Scientist: A methionine on one helix of our target, a CBS domain-containing protein, lies amid a cluster of hydrophobic side chains from the starting minibinder.

The target sequence is MRCPACHGDEQDEDEQDEQGVSMMNRATPNIVRDIMSRDCYRVSPNASITTLAKGLALHRLPGAPVVDDADRLIGFISEQDVMGRVLDSIYHDDEAPLVKEMMRHEVLSVSPNKSITDLAQEMLGPKPKIYPVVEQQRLIGIVTRRDILVALLAMRRH

The starting binder is DISDAFNEEDMAALPYLDDDEFEDYFEKFIEFFFSLIAKNGIGSLSKEEQEKFRRFYSKFQKERERRLRRRRR

Backbone model:
């Protein structure tokens, strides 16, 4: 996450790049691996949804990939999926269910070799804001809708 | 406090939002809940606040189900 706009370097075509000189001197990103975040919050299927809620709130994430002990992507779970049960657990002092009981098993994910342009076209319309990045069934990162939009803007200036 | 950000008049207006406005508003409500927990802790909500969150969440869910049923027809 980067604050745009405030650096004052000279621009060589006056592209007015708010991200500064380093963006103008870098190679243009092509594939998801170029822009993905490698150190991402992920959760065990055996965690409680209360533990999940704390993690999502702490990291300010709307959802998280669910991985097994081998870091294989096995599900995805979001704040929207769990809010009602978190409220019930707090209000009734009930035992909270496990992530595996509430997670989505069909997960939209992308290869690190996926073209940024192709992914951007696929995410037109009501699409997830976070895509798990998977290589050989293992979770290796995440890429967000914002990451894609920032990358597209960098490509169009060239 | 939830009453500063969301009120009964807002809940009564849910059916009049278009689908995109409704989904965005519902998402903001959920984000507000989790932001409050992150700032103050899970156990920080009074029983009165918990009940208000549950009631508003129920209204959001009912409206979302109504919209989904209409789209399938």
């Amino acid at each position: 996450m980067r604050c745009p706009a405030c650096h004052g370097d000279e621009q060589d075509e006056d592209e007015q790049d708010e991200q500064g000189v380093s963006m103008m001197n870098r190679a243009t990103p092509n594939i998801v691996r170029d822009i993905m975040s490698r150190d991402c919050y992920r959760v065990s299927p055996n965690a409680s949804i209360t533990t999940l809620a704390k993690g999502l709130a702490l990291h300010r994430l709307p959802g998280a990939p669910v991985v097994d002990d081998a870091d294989r992507l096995i599900g995805f779970i979001s704040e929207q999926d769990v809010m009602g049960r978190v409220l019930d657990s707090i209000y009734h002092d009930d035992e909270a269910p496990l992530v595996k009981e509430m997670m989505r098993h069909e997960v939209l994910s992308v290869s690190p070799n996926k073209s940024i342009t192709d992914l951007a076209q696929e995410m037109l319309g009501p699409k997830p804001k976070i895509y798990p990045v998977v290589e050989q069934q293992r979770l290796i990162g995440i890429v967000t809708r914002r990451d894609i939009l920032v990358a597209l803007l960098a490509m169009r200036r060239h | 406090d939830i009453s500063d950000a969301f009120n009964e008049e807002d809940m009564a207006a849910l059916p009049y939002l278009d689908d995109d406005e409704f989904e965005d508003y519902f998402e903001k409500f959920i984000e507000f809940f989790f932001s409050l927990i992150a700032k103050n802790g899970i156990g920080s909500l009074s029983k009165e606040e918990q009940e208000k969150f549950r009631r508003f969440y129920s209204k959001f869910q009912k409206e979302r189900e109504r919209r989904l049923r209409r789209r399938r027809r």

How do they meet?

Colleague: All the structures and binding effects here are computed, not measured. That methionine is target M83. The binder's second and third helices cover it and the nearby target residues V86 and L87, while binder E27 forms a salt bridge with target K129. Each round mutates the reference, meaning the best design so far, and is judged against it.

Scientist: What does I30L do?

Colleague: Binder I30, in the second helix, rests against target E79, Q80 and M83. Leucine gives a predicted loss and is not kept. No reliable pose emerges, so it is only an inference that moving the side chain's branch point spoils the fit in this background.

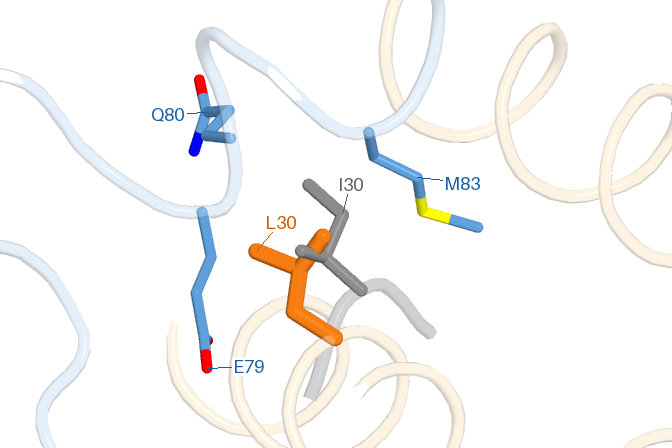
I30L beside target E79, Q80 and M83, with the old side chain gray, the new one orange and target residues blue. Only one of the repeated predictions is pictured each time, with dashes for its possible hydrogen bonds; the description keeps to bonds found in a majority of the models.

Scientist: And F34Y/A38I, further along that helix?

Colleague: Binder F34 touches target A53, E79, V82 and M83, and binder A38 meets target A57. The predicted effect is strongly negative, and the binder cannot be placed with confidence. A buried hydroxyl or a bulkier replacement for alanine could each be costly, but the pair does not separate them.

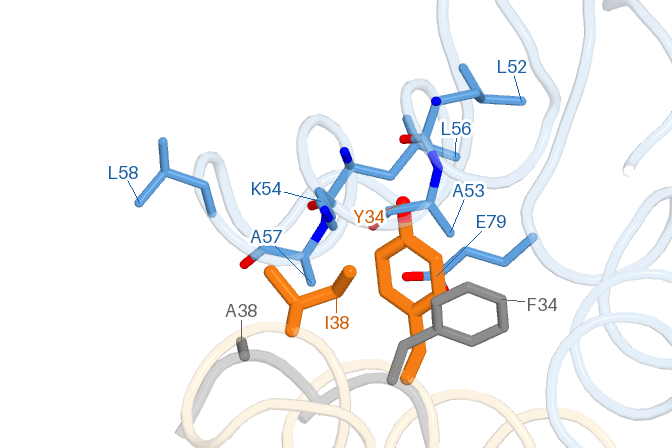
F34Y/A38I laid onto the earlier pose, near target A53, K54, A57 and E79.

Scientist: What about Y57W in the third helix?

Colleague: Binder Y57 lies over target M83 and G84. The mutation brings a large predicted gain and becomes the reference. Tryptophan keeps both contacts and also reaches target L87. Glycine has no side chain, so it probably leaves a shallow hollow on the target helix that the broader ring covers well.

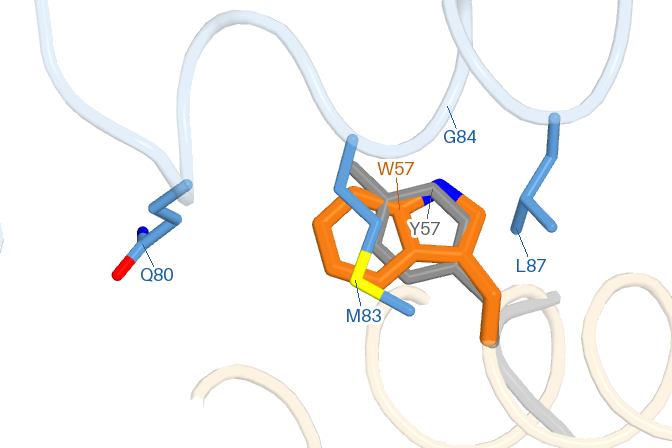
Y57W with target Q80, M83, G84 and L87.

Scientist: How does F34Y/I42V fare?

Colleague: Binder F34 now contacts target A53, E79 and M83, while binder I42, in the loop between the interface helices, touches target K54 and I90. This is a far poorer predicted binder, with no dependable pose. Both variants carrying F34Y fall sharply, which casts suspicion on the hydroxyl, though neither isolates it.

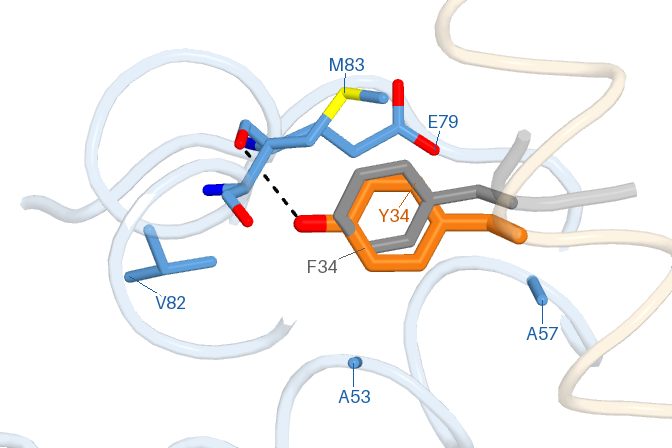
F34Y among target A53, A57, E79, V82 and M83.

Scientist: What happens with E31R/F34I?

Colleague: Binder E31, in the second helix, has no lasting target contact, and F34 still sits against target A53, E79 and M83. The predicted effect is positive, and both mutations carry forward. Binder R31 forms a salt bridge with target E79, and I34 meets target A53, E79 and V82. Binder I37 picks up target A53, and A38 trades target A57 for A53 and K54, although some contacts with target Y91 go. The charge reversal may help, or the smaller side chain may let the helix settle more snugly.

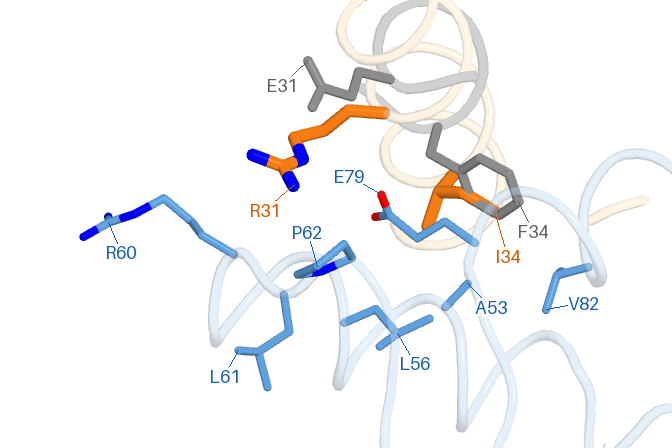
E31R/F34I with target A53, L56, E79 and V82.

Scientist: Back in the loop, what does I42L change?

Colleague: In this reference, binder I42 touches target I49, V86 and I90. Predicted binding is essentially unchanged, so isoleucine stays. Leucine contacts target V86 and A96, apparently exchanging one set of hydrophobic contacts for a comparable one.

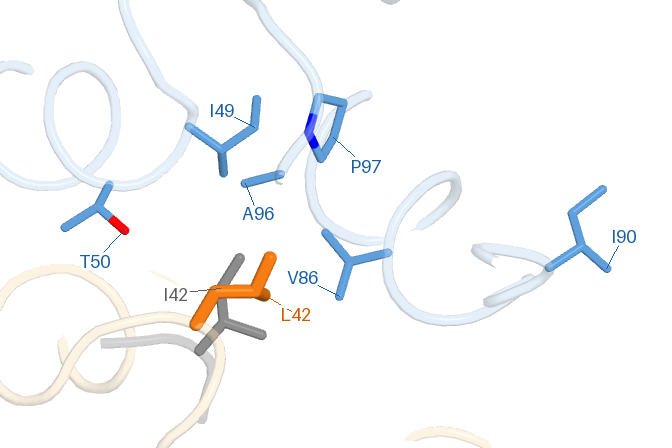
I42L near target I49, V86, I90 and A96.

Scientist: And E27I/F29H?

Colleague: Both sit in the binder's second helix, where E27 pairs with target K129 and F29 leans on target M83. The result is a large predicted loss. Isoleucine only grazes the lysine, and histidine holds no steady contact. Losing the charge pair, the hydrophobic cover or both probably outweighs the new contacts made by binder F53 and F56.

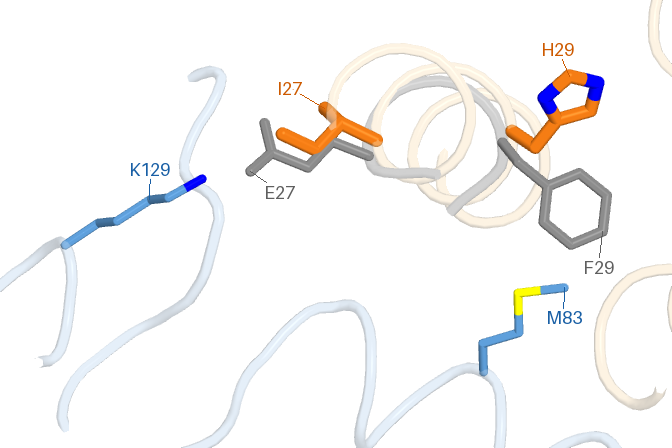
E27I/F29H with target M83 and K129.

Scientist: Where does A38L/R54N lead?

Colleague: Binder A38 is tucked against target A53 and K54, and binder R54, in the third helix, lies against target Y91. The variant is a much poorer predicted binder. It adopts a different pose, with L38 on target A120, Q121 and L124, and N54 without a steady partner. Leucine may be too big for alanine's place, though losing the arginine could also matter.

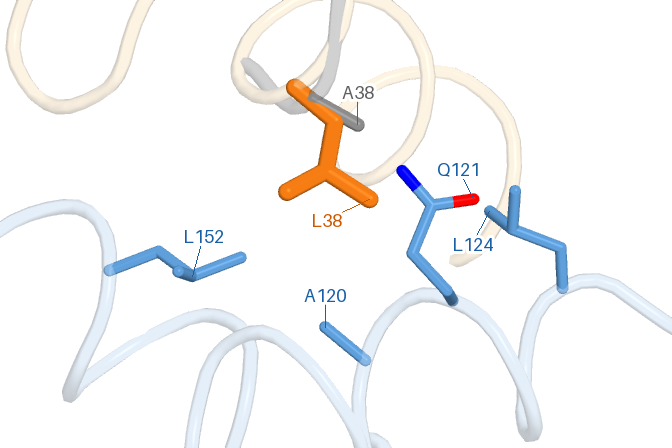
A38L near target A120, Q121 and L124, with the old binder laid onto the new pose.

Scientist: What about E27Y/F33R?

Colleague: Binder E27 has its salt bridge to target K129, and F33, on the same helix, spans target M83, V86 and L87. The predicted loss is large, and no trustworthy pose remains. Putting a charge on that hydrophobic patch is a likely cause, and tyrosine cannot replace the salt bridge either.

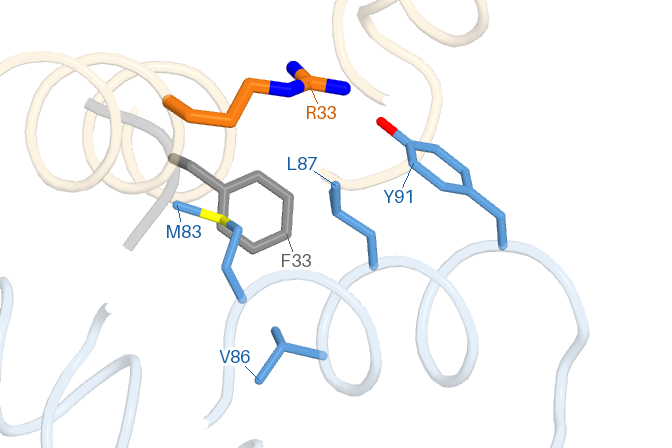
F33R with target M83, V86, L87 and Y91.

Scientist: How does E27D/I30L compare?

Colleague: Binder E27 again starts paired with target K129, and I30 against target E79, Q80 and M83. The predicted effect is about neutral, so the reference stands. Aspartate keeps the salt bridge and leucine keeps the same neighbours, although binder R31 loses its bridge to target E79. Since I30L alone gives a predicted loss in the starting design, its effect seems to depend on the surrounding sequence.

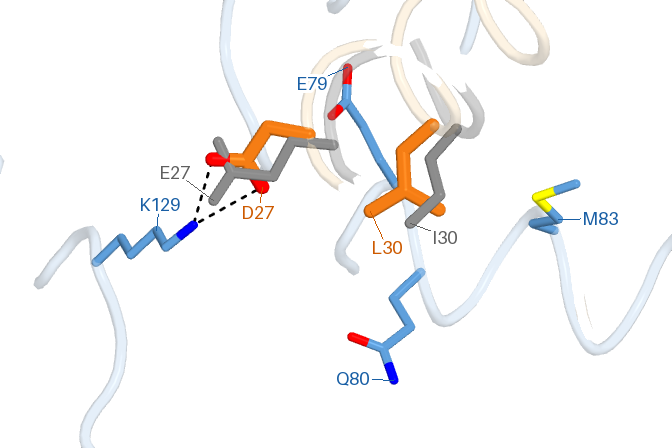
E27D/I30L with target E79, Q80, M83 and K129.

Scientist: And F33M by itself?

Colleague: It replaces the binder ring lying across target M83, V86 and L87. That makes a far poorer predicted binder. Methionine retains only target M83, and binder F29 loses its hold on that residue, though binder I37 gains target V86. Being hydrophobic is apparently not enough here: the broad, rigid ring seems to matter.

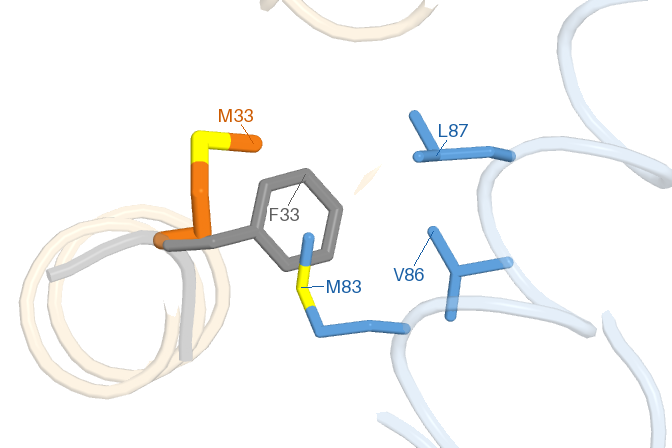
F33M against target M83, V86 and L87.

Scientist: What does F53Y/Q61S do in the third helix?

Colleague: Binder F53 touches target M83, and binder Q61 hydrogen-bonds to target Q80. The predicted effect is negative. Tyrosine contacts target L87 instead, serine has no stable partner, and other contacts with target Q80, I90 and Y91 drop away. Serine is probably too short for the hydrogen bond, but the added hydroxyl on the ring may contribute too.

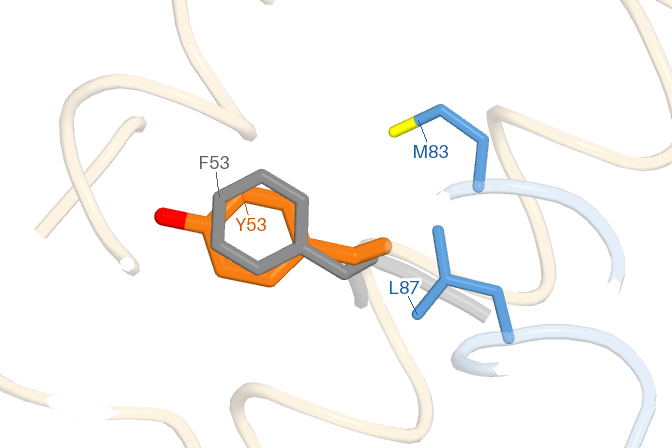
F53Y beside target M83 and L87.

Scientist: What comes of S44G/Q50L?

Colleague: Binder S44, in the loop, makes no persistent target contact, and Q50, in the third helix, touches target I90. This is a better predicted binder and becomes the reference. Glycine makes no steady contact either, leucine just brushes target L87, and binder I42 loses target I90, so the contacts do not explain the gain. Glycine might ease the turn, or leucine might stabilize the helix.

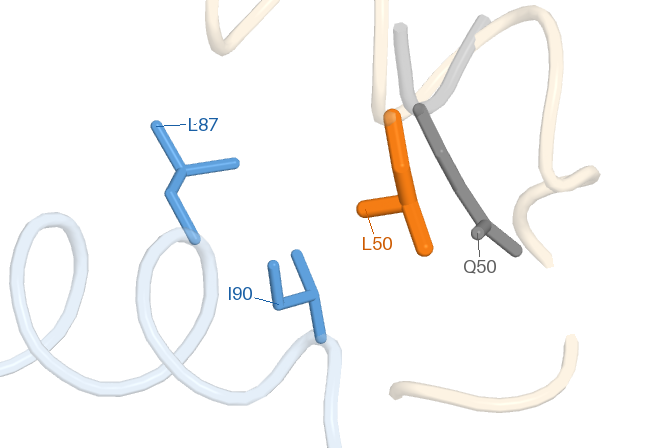
Q50L near target L87 and I90.

Scientist: And R31I/F53Y?

Colleague: Here binder R31 only skims target E79, while binder F53 rests on target L87. The pair gives a predicted loss. Each new side chain makes only glancing contact with the same partner, binder W57 loses target G84, and binder I42 loses target V86. Both variants with F53Y fall back, suggesting that the hydroxyl disturbs packing, though it never appears alone.

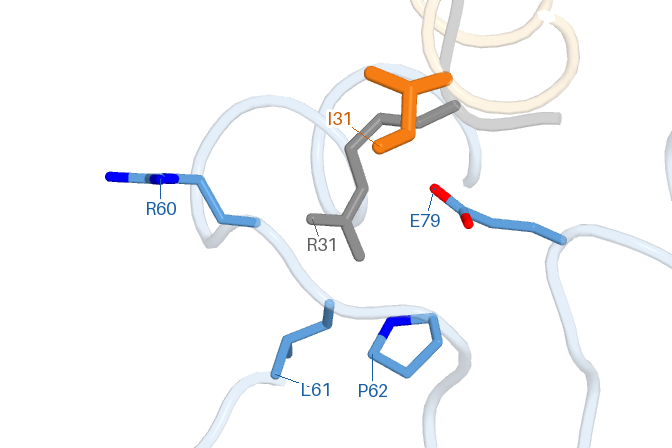
R31I with target R60, L61, P62 and E79.

Scientist: What about I37Y?

Colleague: Binder I37, in the second helix, contacts target A53. Predicted binding stays about level, and the mutation is not kept. Tyrosine retains that contact, reaches target V86 and hydrogen-bonds to target T50, but binder I42 loses target I49 and V86. The gains and losses plausibly cancel.

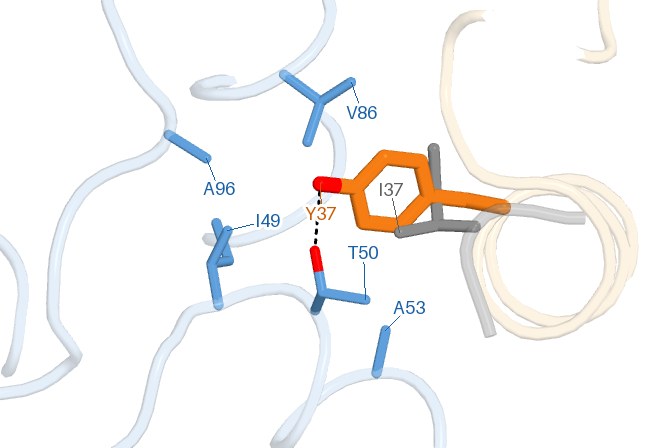
I37Y among target I49, T50, A53 and V86.

Scientist: How does N7P turn out?

Colleague: Binder N7 is in a loop near the start of the chain, with no steady target contact. There is no appreciable predicted change, so asparagine remains. Proline does not engage the target either, which is probably why it matters so little.

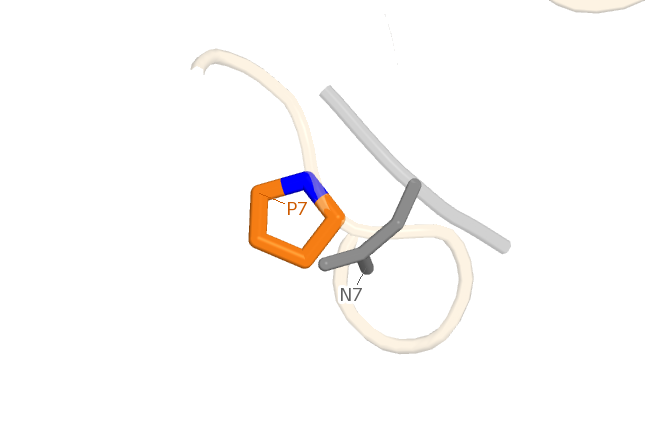
N7P, with no target residue close enough to be drawn.

Scientist: And F33L/A38W?

Colleague: Binder F33 covers target M83, V86 and L87, and binder A38 sits against target A53 and K54. The predicted effect is strongly negative. The pose shifts: tryptophan adds target T50, but leucine holds only target M83, from which binder F29 and I30 both come away. Leucine's reduced reach resembles that of F33M, and tryptophan may also wedge the helix out of place.

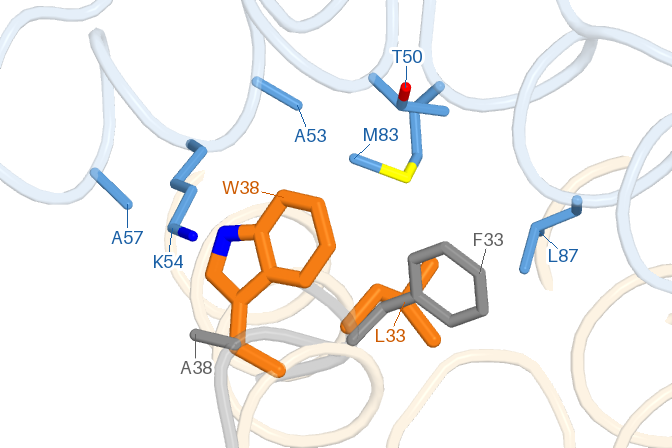
F33L/A38W near target T50, A53, K54 and M83, with the old binder laid onto the new pose.

Scientist: Which design is best overall?

Colleague: The one carrying E31R/F34I/S44G/Q50L/Y57W. It is a far better predicted binder than the start, and its interface is modelled with confidence.

Its sequence is DISDAFNEEDMAALPYLDDDEFEDYFEKFIRFFISLIAKNGIGGLSKEELEKFRRFWSKFQKERERRLRRRRR

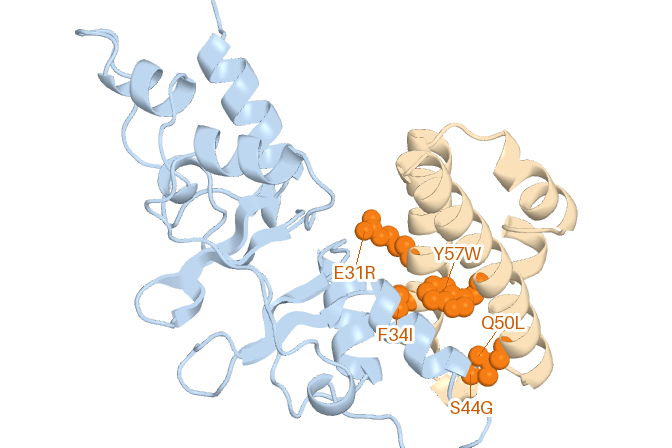
The whole final complex, with the target pale blue, the binder pale orange and side chains that differ from the start as orange spheres.

Scientist: So what does this target want from a binder?

Colleague: The predictions favor broad aromatic cover over target M83, G84, V86 and L87. The clearest evidence is for phenylalanine at binder position 33 and tryptophan at 57, each isolated by a single mutation. Binder F29, I30 and F53 complete that hydrophobic face. Beside it, they favor isoleucine at 34 and a small alanine at 38, facing target A53, although those preferences rest on paired mutations. Binder position 37 accepts isoleucine or tyrosine, and 42 accepts isoleucine or leucine.

Around the rim, the favored design has an acidic side chain at 27 for target K129, with binder R54 hydrogen-bonding to the backbone of target L87 and binder R64 to target Q80. Binder R31, G44 and L50 arrive in favorable pairs, but their individual roles are uncertain. The predictions argue against giving up the ring at 33 and, less conclusively, against tyrosine at 34 or 53, bulk at 38, and removing the acid at 27 together with the phenylalanine at 29.